# Reading a minibinder's interface with S23 ribosomal protein

A lone histidine stood near one end of the binding site on the target, S23 ribosomal protein. From there, a helical surface of mixed charged and nonpolar residues ran beneath a 69-residue minibinder, which met it with two helices and a trailing loop.

Target sequence: MVENKFNFEDLRVYQLVLELVDRIYELTKNWPREEVFGLTNQLRRAIVSILLNIAEGSSRTKKDFKHFLDLARGSLYECIACLQVALNQKYLSREEYQELYSRLQTVSKMISALKRSIK

Starting binder: DDDEKKELRKAFKKLLKAIQKAREKHAENLASGDISDEEADEIYEKAVKKAPKEFQKWLEDNGWFVPNQ

Co-folded model of the target and the binder:
């Protein structure tokens, strides 16, 4: 193979997470001020962590990429838990929760498929 | 009420700590070489899958909403 380049910007999973980052930052901008260093911060850090782990892993060895994909999935589960708390605190509508959950579930499946494709 | 919300946040913090502990153990296992990378990954995946399930069960048992997915 002539090229061994990793271009995380071309990964569909990276693009989907980037869209989720934007959506989550928009949705959380009006959450109560008491959450600025609490739930809002935790959720924003968790979704950004998914993005960063995919990007960093894609630039490393295949072995390391698998480990970074695992880290991304852990952060994905953290996002879901944050969203469940937000729903129960009524910061998030049921419809908004279902939208985000569905999109995160798609990302989780894509992470699994990507990991399986690595020898 | 305020006491229920405090218990919700305690349960949530327990989940976050469990995930962070799983990340730390994963890094230790990969660095040590005492077990295979596949074994280290499997331990990690089990832990980060288990902790959210326990949190969801806690939500149900304590009267909080868990959306049917």
């Amino acid at each position: 193979m002539v090229e061994n380049k990793f271009n995380f910007e071309d990964l569909r999973v990276y693009q989907l997470v980037l869209e989720l980052v934007d959506r989550i930052y928009e949705l959380t901008k009006n959450w109560p001020r008491e959450e600025v260093f609490g739930l809002t911060n935790q959720l924003r850090r968790a979704i950004v962590s998914i993005l960063l782990n995919i990007a960093e892993g894609s630039s490393r060895t295949k072995k390391d990429f698998k480990h970074f994909l695992d880290l991304a999935r852990g952060s994905l589960y953290e996002c879901i838990a944050c969203l469940q708390v937000a729903l129960n605190q009524k910061y998030l509508s049921r419809e908004e929760y279902q939208e985000l959950y569905s999109r995160l579930q798609t990302v989780s499946k894509m992470i699994s498929a990507l990991k399986r494709s690595i020898k | 009420d305020d006491d229920e919300k405090k218990e919700l946040r305690k349960a949530f913090k327990k989940l976050l700590k469990a995930i962070q502990k799983a990340r730390e153990k994963h890094a230790e296992n990969l660095a040590s070489g005492d077990i295979s990378d596949e074994e280290a990954d499997e331990i990690y995946e089990k832990a980060v899958k288990k902790a959210p399930k326990e949190f969801q069960k806690w939500l149900e048992d304590n009267g909080w909403f868990v959306p049917n997915q």

All structures and effects described here came from computational prediction, and none was measured in a laboratory. Each round was compared with the parent, meaning the best design up to that point.

## The start of helix 1

Round 1 tested Leu8Gln in binder helix 1, where the leucine only grazed the target's Val85, Asn88 and Gln89. The substitution was expected to reduce affinity sharply. The variant could not be placed reliably on the target. Such light contacts hardly explain the loss, although a polar amide may have been a poor neighbour for the valine.

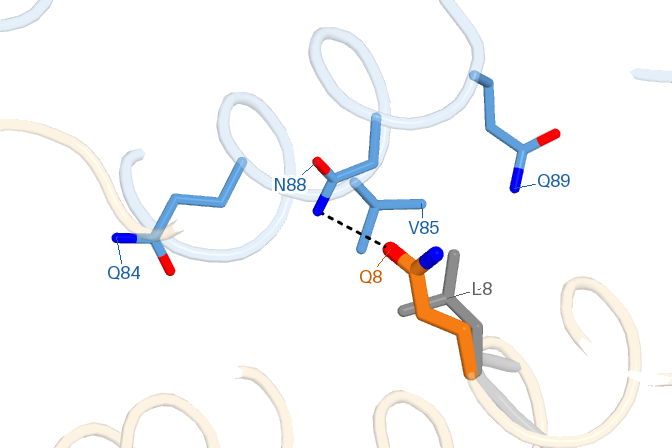
Leu8Gln is shown with the old side chain gray, the new one orange, and target Gln84, Val85, Asn88 and Gln89 blue. Here and below, any dashes link polar atoms that lie close in one sampled model; the text follows the consensus of the predictions, so the two can differ.

In round 2, Lys5Ala shortened a helix 1 lysine that brushed target Gln89. A large drop in affinity was predicted. Alanine kept the faint contact, and binder Leu8 now rested against Gln89 too, so the contacts offered no explanation.

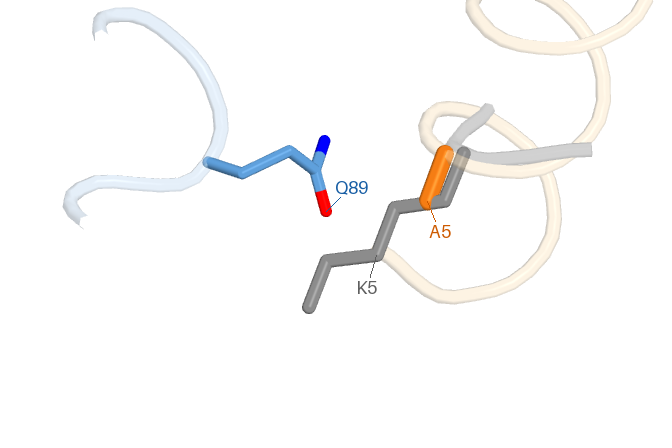
Lys5Ala is shown beside target Gln89.

## The charged middle of helix 2

Binder Glu45 formed a salt bridge with target Lys115 but also lay against the like-charged target Asp70. Round 3 tried Glu45His, which was expected to reduce affinity. Histidine leaned on target Arg73 instead, suggesting that the lost bridge had been worth more than any relief from repulsion.

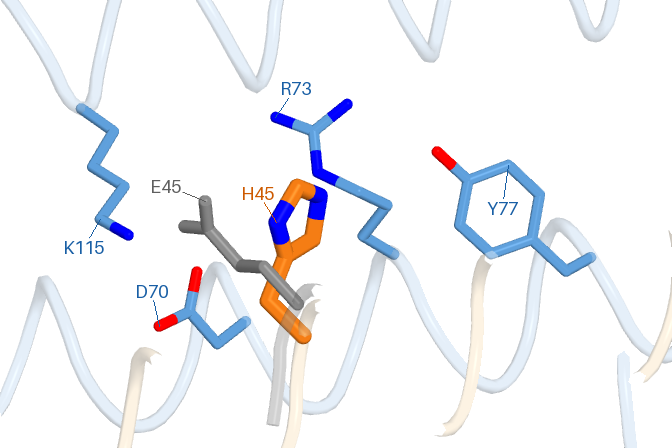
Glu45His is shown among target Asp70, Arg73, Tyr77 and Lys115.

Round 4 replaced the same bridging glutamate through Glu45Tyr. Predicted affinity fell steeply. Tyrosine packed against target Arg73 and hydrogen-bonded to it, while binder Arg9 and Phe55 lost their packing on target Val85 and Ala81, respectively. Neither ring supplied a negative charge for Lys115, a plausible cause of both losses.

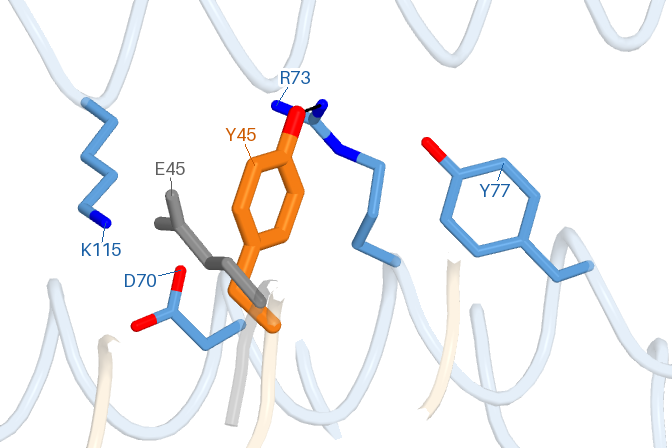
Glu45Tyr is shown with target Asp70, Arg73, Tyr77 and Lys115.

## Along the face of helix 1

Round 5 made Arg9His, changing an arginine that paired with target Glu35 and lay against target Val85. This was expected to reduce affinity greatly. Histidine found no lasting contact, probably because it was too short to reach the glutamate. Binder Pro67 also displaced Leu59 as the partner of target Gln84.

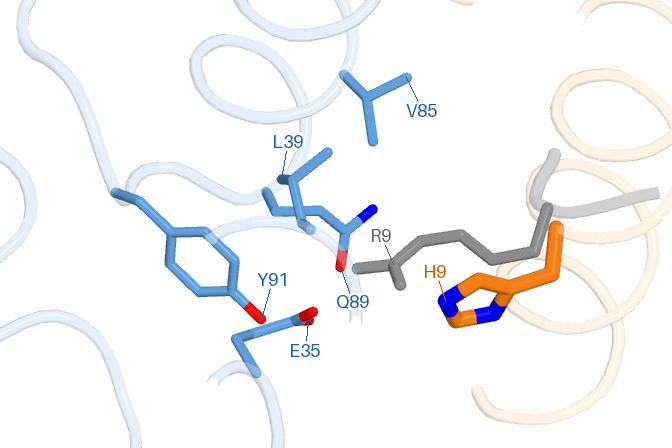
Arg9His is shown near target Glu35, Leu39 and Val85.

Round 6 combined Arg9Pro + Phe12Gln + Arg23Val + Phe55Glu. In the parent, the arginines bridged to target Glu35 and Glu78, Phe12 covered target Leu39, Ala81, Cys82 and Val85, and Phe55 reached Ala81 and Val85 from helix 2. Expected affinity was far lower, and no dependable binding arrangement emerged. Proline in a helix, lost salt bridges and polar groups over a greasy patch could all have contributed.

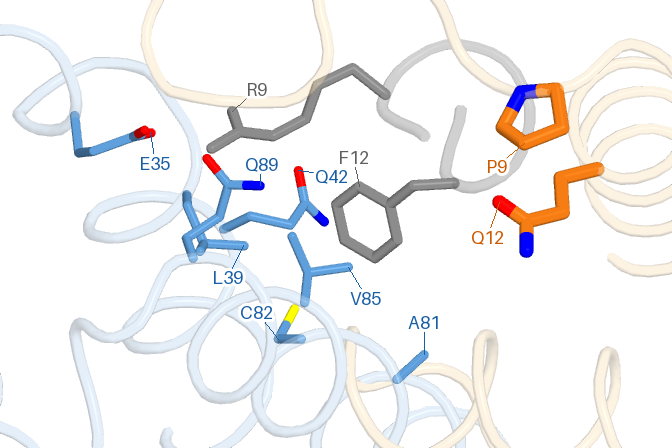
Phe12Gln and Arg9Pro are overlaid on the parent's pose near target Glu35, Leu39, Ala81, Cys82 and Val85.

Round 7 changed one of those positions alone, with Arg23Asn. Besides its bridge to target Glu78, the arginine hydrogen-bonded to target Ser75. The prediction was a severe reduction in affinity, with the binder's placement left uncertain. Short, neutral asparagine presumably could not stand in for a long, positive side chain.

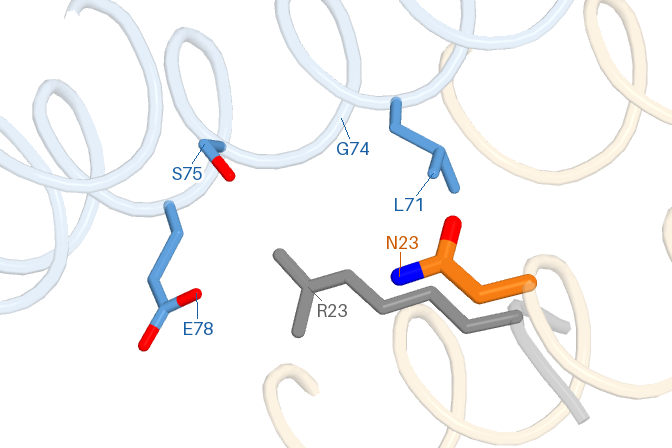
Arg23Asn is shown with target Leu71, Gly74, Ser75 and Glu78.

Still working from the starting design, round 8 introduced His26Tyr where the histidine skimmed target His67 and Leu71. The substitution was expected to enhance affinity, and the variant became the parent. Tyrosine packed against target His67, Asp70 and Leu71 and hydrogen-bonded to the first two, while binder Asp37 gained a hydrogen bond to His67. The longer ring apparently filled a gap and delivered its hydroxyl to polar partners.

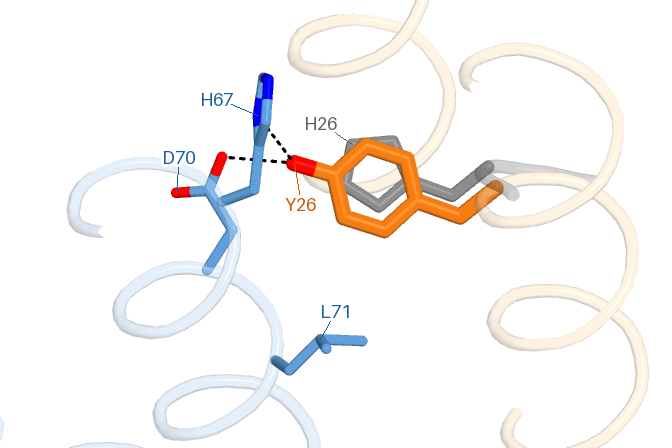
His26Tyr is shown facing target His67, Asp70 and Leu71.

Round 9 exchanged that packed, hydrogen-bonded ring through Tyr26Trp. Computed affinity dropped sharply, so tyrosine stayed. Tryptophan touched the same target residues but made neither hydrogen bond, and the bond from binder Asp37 disappeared too. Aromatic bulk thus seemed insufficient without a well-placed hydroxyl.

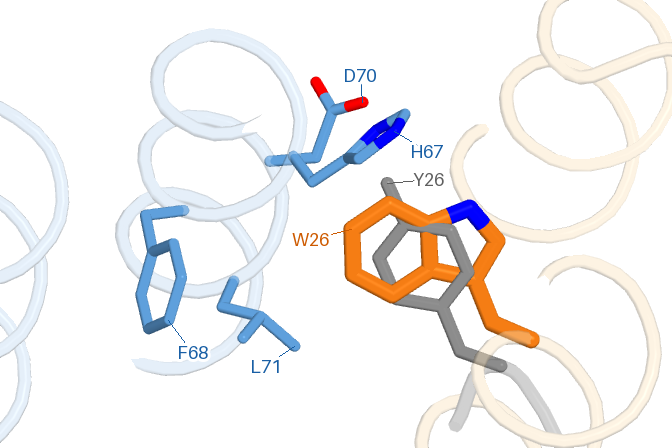
Tyr26Trp is shown against target His67, Phe68, Asp70 and Leu71.

In round 10, Ile19Met altered a helix 1 residue resting on target Glu78. It was expected to enhance affinity and was carried forward. Methionine settled against target Gly74, where the absence of a side chain may have left room for a flexible, unbranched neighbour. The contacts explain this only partly, since binder Leu15 lost its packing on target Ala81, and binder Arg23 and Tyr44 lost hydrogen bonds to the target.

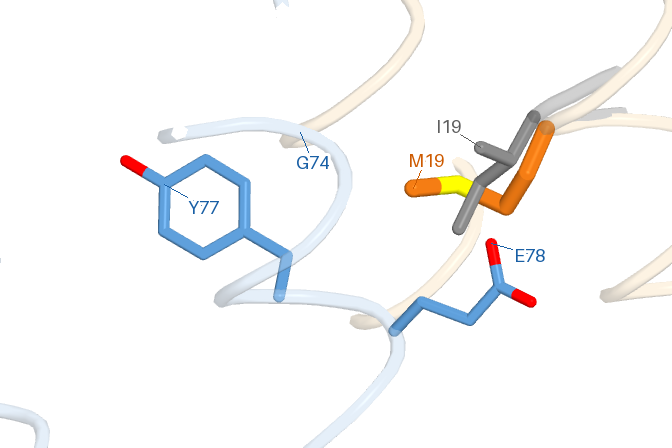
Ile19Met is shown beside target Gly74, Tyr77 and Glu78.

Round 11 applied Arg9Tyr to the arginine bridging to target Glu35. Expected affinity hardly moved, and the parent kept arginine. Tyrosine hydrogen-bonded to Glu35 and packed against it and target Val85 and Gln89, while binder Lys5 gained salt bridges to target Glu34 and Glu35. Set beside the histidine result, this suggested that reaching the glutamate mattered more than carrying a charge here, though Lys5 may have compensated.

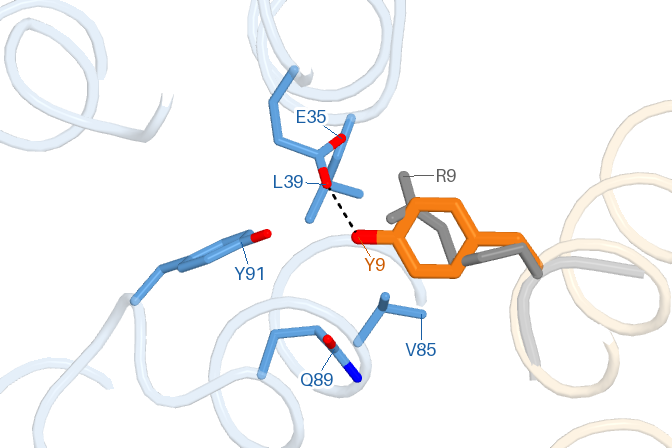
Arg9Tyr is shown near target Glu35, Val85 and Gln89.

## The trailing loop and helix 2

Round 12 tested Trp64Phe in the binder's loop, where tryptophan lay against target Asn88. Affinity was predicted to stay about level, and the parent was retained. Phenylalanine made the same contact, so the smaller ring appeared sufficient.

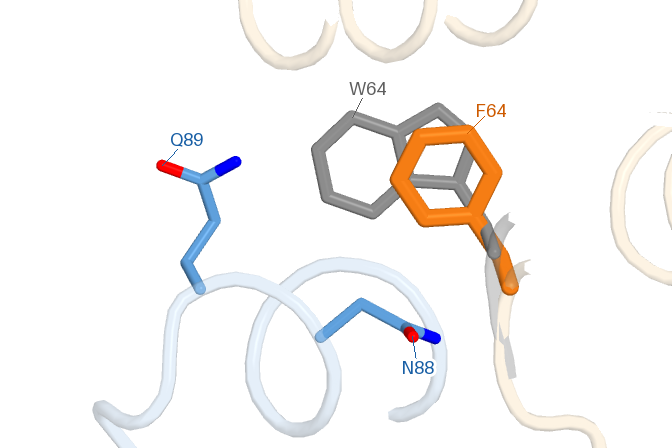
Trp64Phe is shown with target Asn88 and Gln89.

Round 13 brought together Asp41Ser + Pro52Phe + Trp64Phe + Phe65Lys. On helix 2, Asp41 hydrogen-bonded to target His67 but sat near the negative target Asp70, and Pro52 just reached target Tyr77. In the loop, Trp64 and the backbone of Phe65 met target Asn88, while the Phe65 ring lay on target Leu87 and Arg94. The set was expected to enhance affinity, and all four substitutions entered the parent.

Ser41 hydrogen-bonded to target Asp70 and Lys115, and Phe52 covered target Tyr77 and Ile80. Both loop positions kept their Asn88 contacts, although Lys65 lost the ring's packing. Elsewhere, binder Met19 shifted from target Gly74 to Glu78, and binder Gln56 hydrogen-bonded to target Gln84. Less repulsion and more nonpolar contact were plausible benefits, but only Trp64Phe had been tried alone, so no single substitution could take the credit.

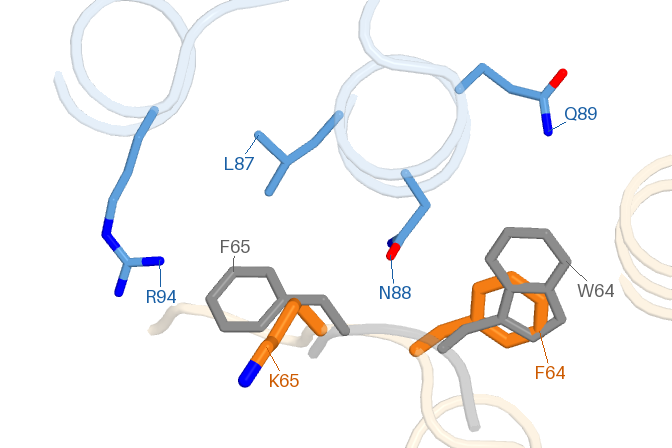
Phe65Lys and Trp64Phe are shown beside target Leu87, Asn88, Gln89 and Arg94.

## Around the target's histidine

In round 14, Asp37Tyr replaced an aspartate early in helix 2 that formed a salt bridge with target Lys63. No appreciable change in affinity was expected, and aspartate remained. Tyrosine spread over target Lys63, Lys66 and His67 and hydrogen-bonded to target Asp70, while binder Arg23 lost contact with target Leu71. The gains and losses probably cancelled.

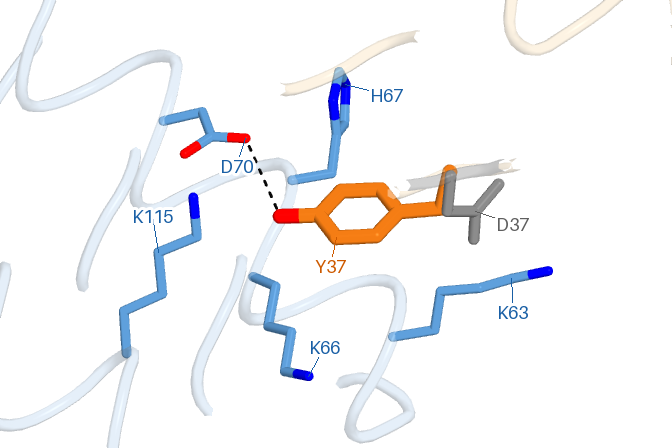
Asp37Tyr is shown among target Lys63, Lys66, His67 and Asp70.

Round 15 tried Lys5His + Leu15Val + Tyr26Arg + Tyr44Lys. Lys5 rested on target Gln89, and Leu15 grazed target Ala81. Both tyrosines packed against target Asp70 and Leu71, with Tyr26 also touching target His67 and hydrogen-bonding to Asp70. Together, the substitutions were expected to reduce affinity markedly, and they were dropped. His5 still met Gln89, but Val15 had no stable partner, and Arg26 and Lys44 retained only Leu71. Losing both rings was a likely cause, though it was not isolated, and neither new positive charge paired with Asp70.

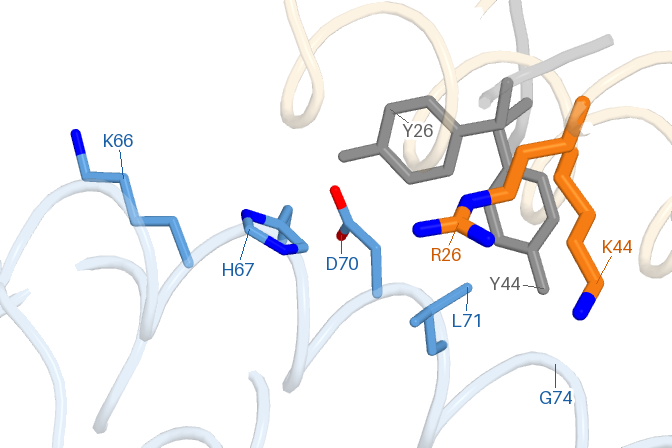
Tyr26Arg and Tyr44Lys are shown with target His67, Asp70 and Leu71.

## Against the target's tyrosines

Round 16 made Lys49Leu in helix 2, where lysine lay along target Tyr77. Predicted affinity was essentially unchanged, so lysine stayed. Leucine touched the same ring, suggesting that the contact relied on the hydrocarbon both side chains offer.

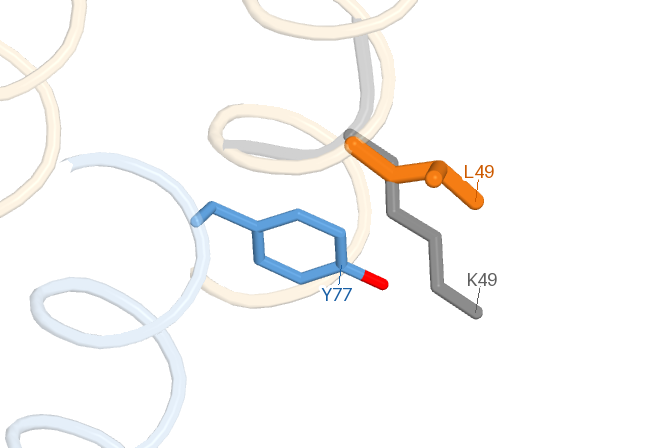
Lys49Leu is shown beside target Tyr77.

Round 17 introduced Asn68Tyr at a loop residue touching target Tyr101. This was expected to leave affinity much as it was, and it was not adopted. The new ring reached both Tyr97 and Tyr101 of the target, but binder Lys65 came near the like-charged target Lys90, perhaps offsetting the added packing.

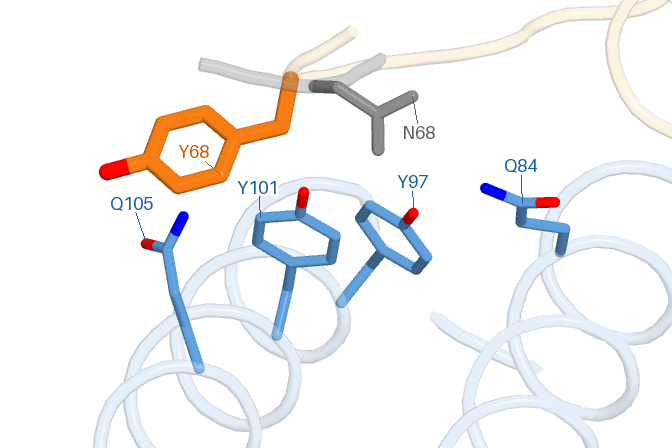
Asn68Tyr is shown near target Tyr97 and Tyr101.

## The whole interface

The best design came from round 13 and carried Ile19Met + His26Tyr + Asp41Ser + Pro52Phe + Trp64Phe + Phe65Lys. Its interface was modelled with confidence, and its expected affinity was far above that of the starting binder.

Final binder: DDDEKKELRKAFKKLLKAMQKAREKYAENLASGDISDEEASEIYEKAVKKAFKEFQKWLEDNGFKVPNQ

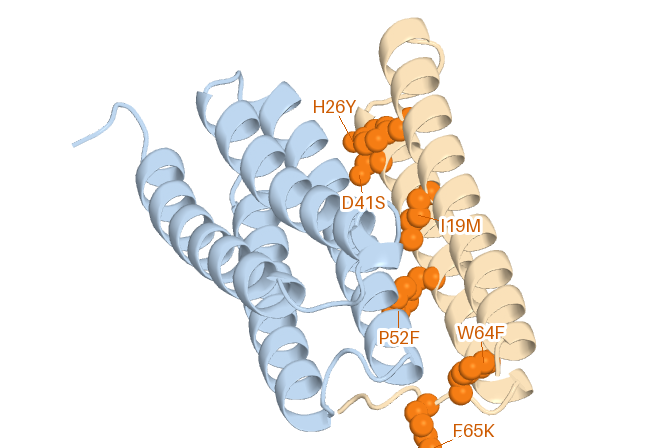
The final complex is shown with the target pale blue, the binder pale orange and the substituted side chains as orange spheres.

Against this target, the predictions favored a binder with tyrosine at position 26, packing on target His67 and Leu71 and hydrogen-bonding to Asp70, and with methionine at 19. They favored keeping binder Arg23 opposite target Glu78, binder Glu45 opposite target Lys115, and arginine or tyrosine at 9 to reach target Glu35. Binder Lys5 and Leu8 were worth preserving despite their initially modest contacts.

With support only from combined substitutions, the predictions also favored a small, neutral hydrogen-bonding residue at binder position 41 and aromatic rings at 12, 44, 52 and 55. Binder positions 37, 49, 64 and 68 tolerated the alternatives tried. The changes to avoid were shortening either arginine, giving up the negative charge at 45, putting polar groups against the patch around target Val85, and trading the hydroxyl at 26 for bulk.